# Laying a minibinder's sheet across a MarR regulator

The binder here covers a mostly helical surface on a MarR-family transcription regulator from Lactobacillaceae. It is a 72-residue minibinder that meets the target with its β-strands.

Target: MKTTTIRPLEDHVCFSTYTTVHAIQRLYQPTLTAHRLTYPQYLVLVALYATPPHAVTVKTLSTQLNLSTGTLTPVLQRMTQAGLITRHRNPQDERSILLTLTPQGTATRLALNDLPDLLTAKGGLNQSEWAQLTQLMTKLMTNLTR

Starting binder: EDEEDRKLKKVAIVYPDGEVYMKKYKKGKGTKEDPEKYAPDPPNPNEDYYVVFVYIDKNGILRKELKEYKRQ

Modelled complex:
């Protein structure tokens, strides 16, 4: 009788999550490359555009994206050099740095507004399945980040 | 050069404070001749604004053009 089962790689949820994220990024890659963006830079544009005047602190962005400031700093420096964002002292708090979209950054974000439609069109899930997936992923993420 | 093969998806008016007003097109349209005829009227024409044209090129890639409008 068998007392231990070695699960094949495809049965691990961590592997499934890992490969799904990579598949999504590959799906977006031709469009992101055409705009000279990496996936983290795309996420920064999404987060900055959420609420006018499209300004957030670096700390707020770090929390929203669940990325350390150390990971974000080089991403933001490259986006500044590309003319997509500006960085300036927060007039409400001189100790913090505000990030704002430039007109070119806003235009890029607007052009990419429909990028997630690539995933919806190819993903093969119906509306109920997308909702269930989102609910389960949110529950998992929330429990892992407590 | 191959502008007839691209199709307009959206036109947005963007103000400096970040407010955006947009019109979407379900079936793309060519933009080579005068893309401004497809822009919505700006809600505040007496302020500076940008018009952002979003289109799909012949290869199916989302692209943008940006044009600045200064008040008198």
């Amino acid at each position: 009788m068998k007392t231990t089962t070695i699960r094949p790689l495809e049965d691990h949820v961590c592997f499934s999550t890992y490969t799904t994220v990579h598949a999504i990024q590959r799906l977006y890659q031709p469009t992101l490359t055409a705009h000279r963006l990496t996936y983290p830079q795309y996420l920064v544009l999404v987060a900055l555009y959420a609420t006018p005047p499209h300004a957030v602190t670096v700390k707020t962005l770090s929390t929203q994206l669940n990325l350390s400031t150390g990971t974000l700093t080089p991403v933001l420096q490259r986006m500044t050099q590309a003319g997509l964002i500006t960085r300036h002292r927060n007039p409400q708090d001189e100790r913090s740095i505000l990030l704002t979209l430039t007109p070119q950054g806003t235009a890029t974000r607007l052009a990419l507004n429909d990028l997630p439609d690539l995933l919806t069109a190819k993903g093969g899930l119906n509306q109920s399945e997308w909702a269930q997936l989102t609910q389960l992923m949110t529950k998992l993420m929330t429990n892992l980040t407590r | 050069e191959d502008e007839e093969d691209r199709k307009l998806k959206k036109v947005a008016i963007v103000y400096p404070d970040g407010e955006v007003y947009m019109k979407k097109y379900k079936k793309g349209k060519g933009t080579k001749e005068d893309p401004e005829k497809y822009a919505p009227d700006p809600p505040n024409p007496n302020e500076d604004y940008y018009v952002v044209f979003v289109y799909i090129d012949k290869n199916g890639i989302l692209r943008k053009e940006l044009k600045e409008y200064k008040r008198q």

Much of this surface is a helical stretch running from the target's Pro103 to Asn113, with Pro30, Thr31, His35 and Tyr49 nearby. All structures and outcomes below are computed, with no experiment behind them. Each variant is built on the running best and compared with it.

## Strand 3 and the helix face

The binder's Tyr50 rests on the target's Pro103, and its Val54 on Ala111. Is Y50D+V54Y a help, a hindrance, or neither? A big hindrance, the prediction says. No reliable pose emerges. Burying a charge or crowding Ala111 could be responsible, but the swaps cannot be separated.

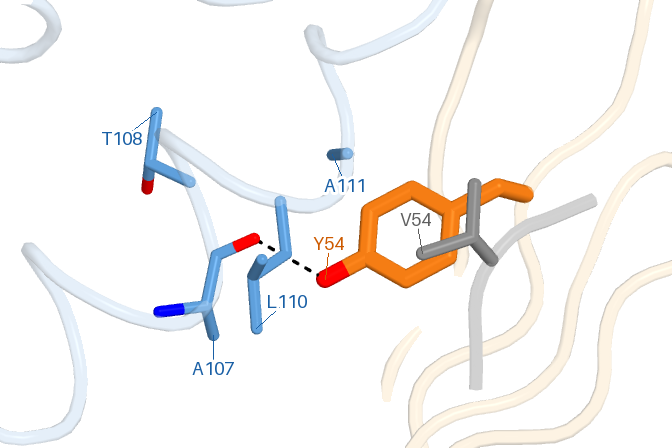
V54Y near the target's Ala107, Thr108, Leu110 and Ala111, with the old side chain gray, the new one orange and target residues blue. The close-ups each come from a single predicted structure, whose polar contacts are dashed; only those that persist from model to model count as bonds in the text.

Between them, the binder's Val52 sits against the target's Ala107. Does V52D make a better or a worse binder? A far worse one is predicted, and its placement is uncertain. An aspartate here would probably lose its water with no charged partner to compensate.

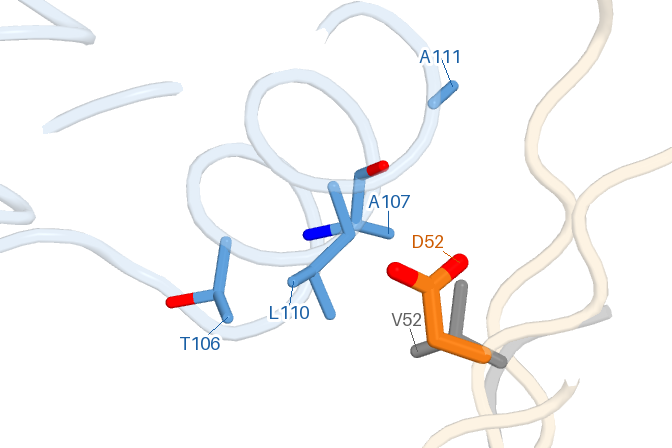
V52D laid onto the earlier design's pose, beside the target's Thr106, Ala107, Leu110 and Ala111.

Back at the binder's Tyr50, over Pro103, does Y50R mean tighter, looser, or the same binding? Much looser, as modelled, with no trustworthy pose. Aromatic rings stack well on proline, and a flexible, charged arginine may be a poor substitute.

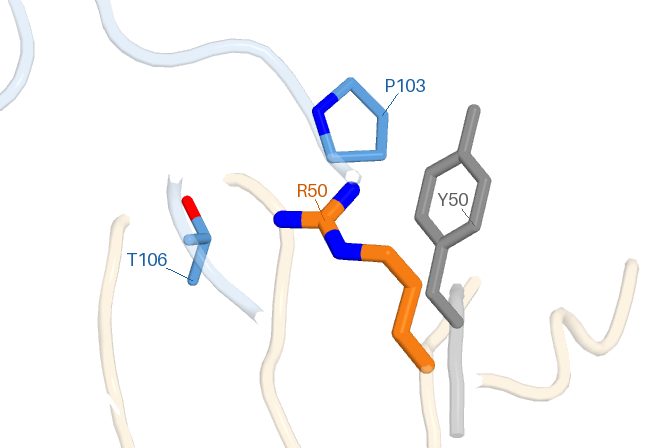
Y50R beside the target's Pro103 and Thr106.

## Strand 4 and the residues beside it

The binder's Arg63 only grazes the target's Ala34, His35 and Ala111. Say we put in R63Y: gain, loss, or no real change? A predicted loss. The pose becomes uncertain, which the old residue's faint contacts do not explain.

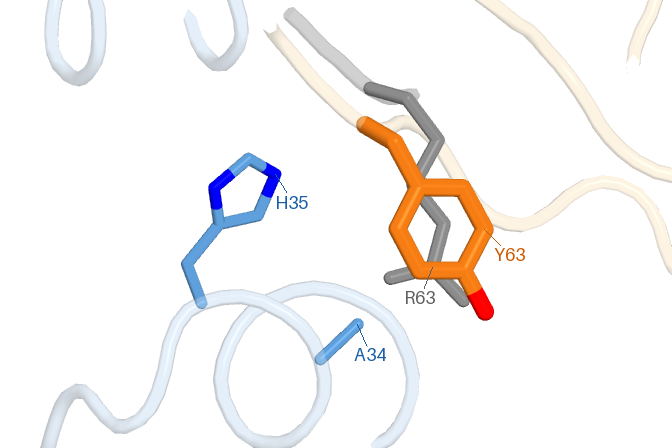
R63Y beside the target's Ala34 and His35.

Would V52Y, replacing the binder's valine against Ala107, bind more weakly than the running best, or more strongly? Much more weakly, by prediction, and without a dependable pose. Taken with the aspartate result, this suggests a snug spot that needs something both small and nonpolar.

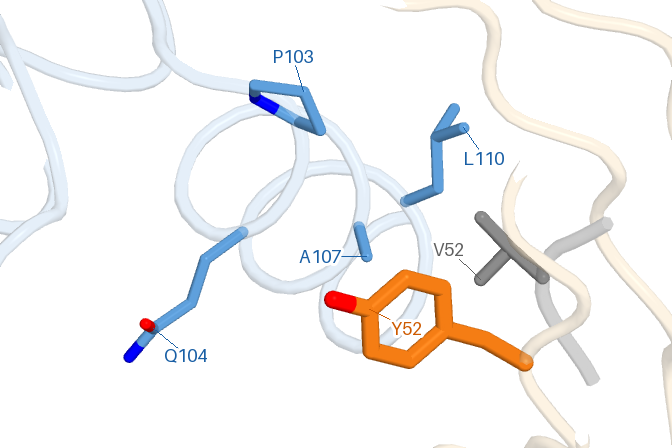
V52Y among the target's Pro103, Gln104, Ala107 and Leu110.

The binder's Lys64 lies along the target's Ala107, Thr108 and Ala111 and hydrogen-bonds to Thr108, while its Leu66 skims Pro103, Gln104 and Ala107. Does K64A+L66F help or hinder? It is predicted to hinder badly, leaving the docking unresolved. Alanine cannot match lysine's reach, though the phenylalanine may also be at fault.

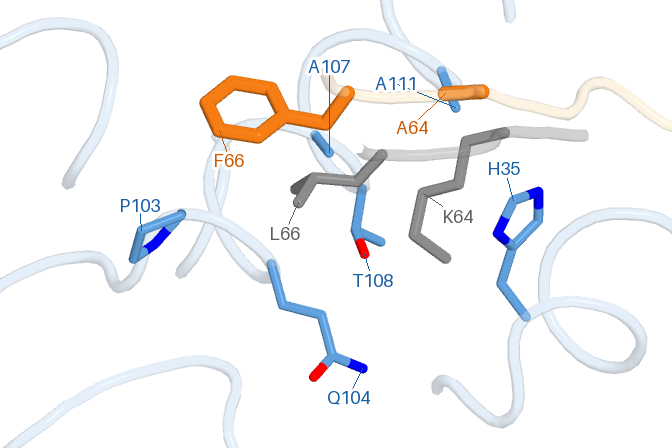
K64A+L66F near the target's His35, Pro103, Gln104, Ala107, Thr108 and Ala111.

The binder's Leu62 makes a backbone hydrogen bond to the target's His35 and leans on Asp114. Better or worse with L62S? Better, in the computed comparison, so this becomes the running best. Serine keeps the backbone bond and adds hydrogen bonds to His35 and the backbone of Ala111. The binder's Val14 also reaches Pro103, and its Ile61 reaches Thr31. A small hydroxyl likely suits this polar corner better than a greasy branch does.

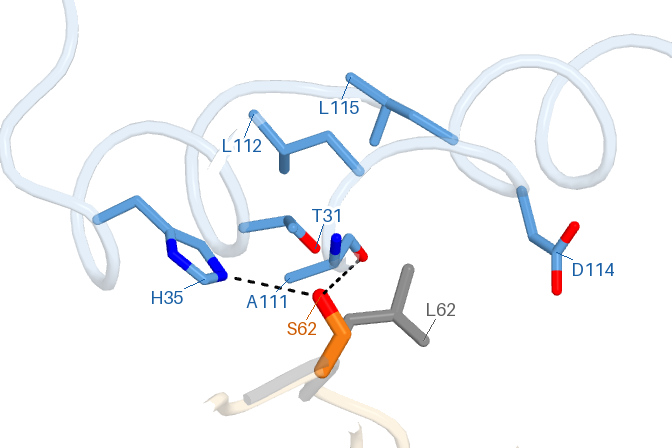
L62S among the target's Thr31, His35, Ala111 and Asp114.

The binder's Lys64 still spans Ala107, Thr108 and Ala111, and its Leu66 now rests on Gln104 and Ala107. Tighter, looser, or the same with K64F+L66M? About the same is predicted, and the pair is not kept. Phenylalanine covers the lysine's patch plus His35, and methionine extends to Pro103. The Thr108 hydrogen bond goes, as does Ser62's added bond to His35, so extra packing may simply offset lost polar contacts.

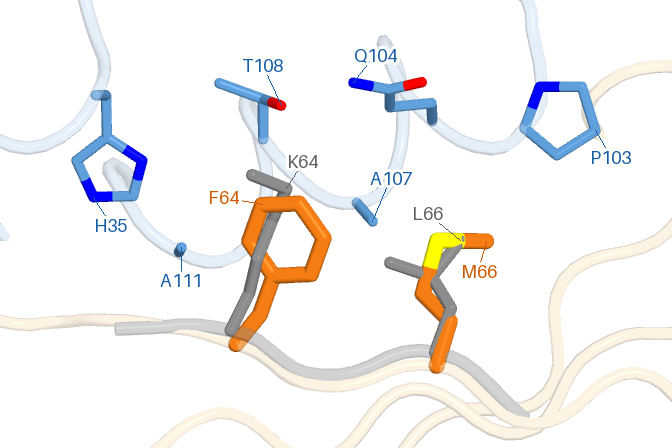
K64F+L66M near the target's His35, Pro103, Gln104, Ala107, Thr108 and Ala111.

On strand 1, the binder's Ala12 just brushes the target's Leu110. Suppose we change it along with Lys64, the partner of Thr108: is A12R+K64L a gain or a loss? A large computed loss, with no convincing pose. Arginine may crowd Leu110, and leucine cannot hydrogen-bond to Thr108, but neither is tested alone.

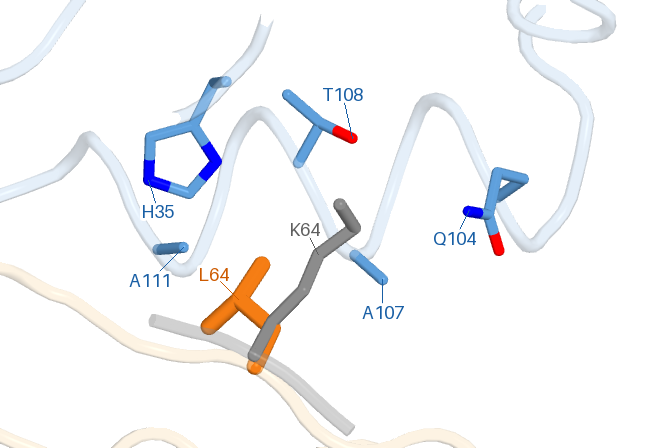
K64L laid onto the earlier design's pose, near the target's His35, Ala107, Thr108 and Ala111.

The binder's Arg63 remains in faint contact with Ala34, His35 and Ala111. Would R63H bind more weakly or more strongly? More strongly, the model suggests, and it joins L62S in the running best. Histidine only grazes His35, while the binder's Val14 loses Pro103 and its Leu66 loses Gln104 and Ala107. The contacts do not explain why histidine gains where tyrosine loses.

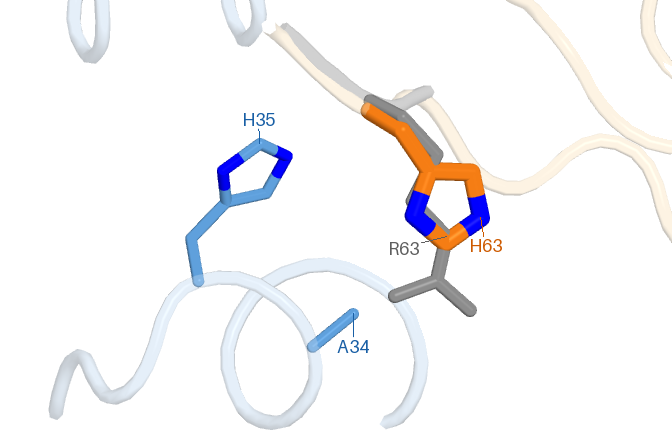
R63H beside the target's Ala34 and His35.

## Across the sheet and out to its edges

What is the verdict on A12F, at the binder's alanine that brushes Leu110: help, hindrance, or neither? A predicted hindrance. The ring settles on the target's Ala107 and Leu110, and the binder's Val14 and Leu66 pick up contacts. However, Val20 loses the target's Tyr49, Ser62 loses its bond to Ala111, and Lys64 leaves Ala107. Bulk here seems to shift the sheet out of its fit.

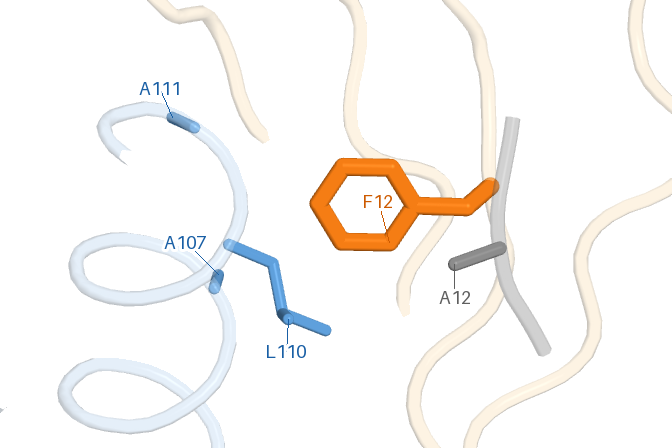
A12F beside the target's Ala107, Leu110 and Ala111.

Does Y50H, changing the binder's ring over Pro103, give a better or a worse binder? Neither: it is predicted to stay comparable, and tyrosine is retained. Histidine holds the Pro103 contact, and the binder's Val52 gains Leu110. Alongside the aspartate and arginine variants, this suggests that a flat ring is what counts.

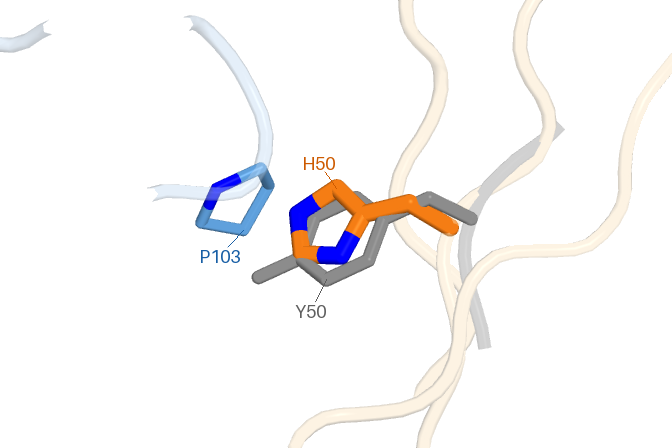
Y50H beside the target's Pro103.

In the running best, the binder's Lys64 hydrogen-bonds to His35 and Thr108 and lies against both, as well as Ala107 and Ala111. Tighter, looser, or the same with K64Y? Looser, by prediction. Tyrosine keeps the packing and the Thr108 bond but drops the bond to His35. Elsewhere, the binder's Lys9 gains a salt bridge to Asp114 and its Leu66 regains Gln104. The lost bond may matter, though phenylalanine broke even without it when paired with L66M, so the cause is unclear.

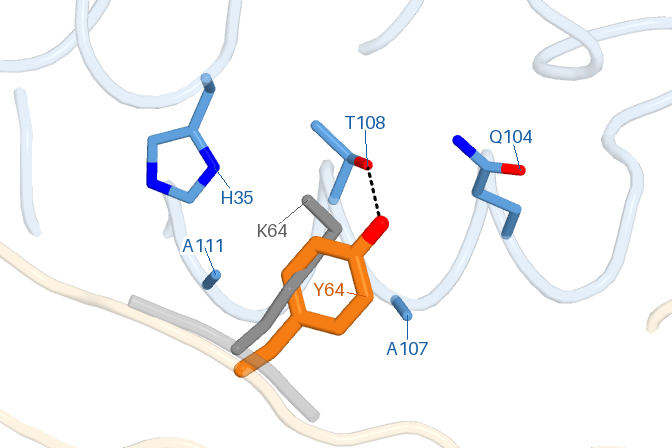
K64Y among the target's His35, Gln104, Ala107, Thr108 and Ala111.

The binder's Lys10 hydrogen-bonds to the backbone of the target's Leu110 and forms a salt bridge with Asp114, while its Leu66 touches Pro103. Say we introduce K10M+L66M: gain or loss? A predicted gain, and both swaps enter the running best. Met10 trades the polar links for packing against Leu110 and Asn113, and Met66 spreads over Pro103, Gln104 and Ala107. Flexible nonpolar chains plausibly mold to the helix, though neither swap can take the credit alone.

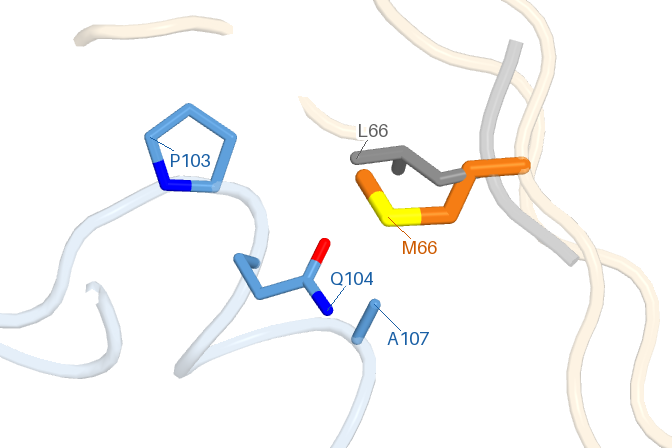
L66M beside the target's Pro103, Gln104 and Ala107.

The binder's Asp17, in a loop, hardly meets the target's Pro53, while its Ile61 sits on Pro30 and Thr31. Would D17F+I61D bind more weakly or more strongly? Far more weakly, as computed. Phe17 only skims Pro53 and His54, and Asp61 holds no lasting contact. Losing the isoleucine's packing is the likelier cause, although the variant does not isolate it.

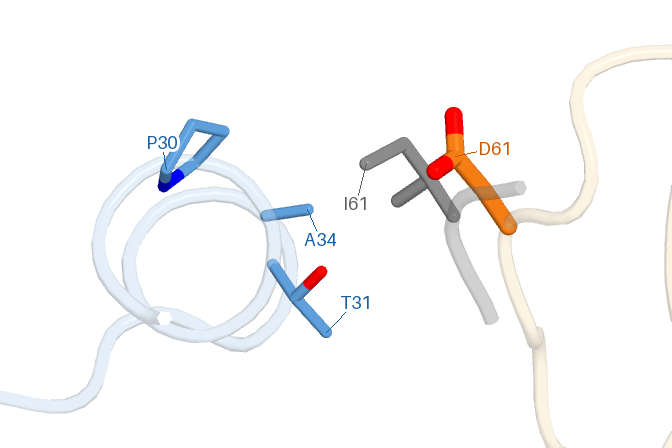
I61D near the target's Pro30, Thr31 and Ala34.

The binder's Lys64 lies across Ala107, Thr108 and Ala111, bonded to Thr108. Is K64S a help or a hindrance? A hindrance, according to the prediction. Serine makes only glancing contact with His35, Ala107 and Ala111, and the binder's Met66 slips off Ala107. It is probably too short to cover the patch or reach Thr108.

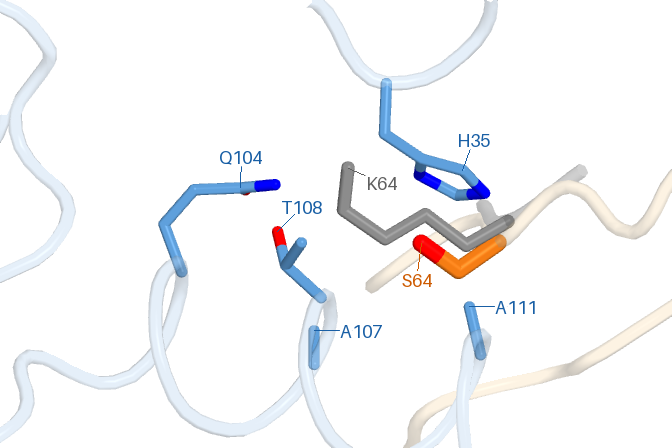
K64S near the target's His35, Ala107, Thr108 and Ala111.

## The interface as a whole

The best design overall carries K10M+L62S+R63H+L66M. It is predicted to bind far better than the starting binder, with a confidently modelled interface.

Final binder: EDEEDRKLKMVAIVYPDGEVYMKKYKKGKGTKEDPEKYAPDPPNPNEDYYVVFVYIDKNGISHKEMKEYKRQ

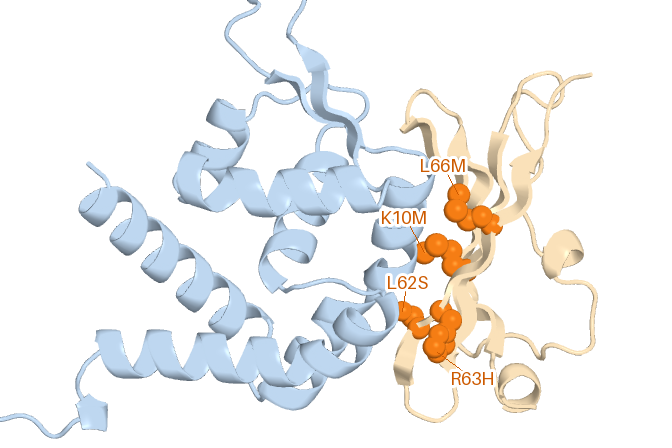
The final complex, with the target pale blue, the binder pale orange and the side chains that differ from the start as orange spheres.

The predictions favor compact nonpolar side chains against the target's main helix: the binder's Val52 on Ala107, Val54 on Ala111 and Val14 on Thr106, with Val20 meeting Tyr49 and Leu110. Around that core, they favor a ring at binder position 50 over Pro103, isoleucine at 61 on Pro30 and Thr31, and methionines at 10 and 66, supported as a pair.

Near the target's His35, they favor a small hydrogen-bonding serine at binder position 62 and, for unclear reasons, histidine at 63. Position 64 seems to need length, and no replacement tried beats lysine, which both covers the helix and bonds to Thr108. The changes to avoid are charge or bulk at 52, bulk at 12, a short side chain at 64, arginine at 50 and, less certainly, aspartate at 61.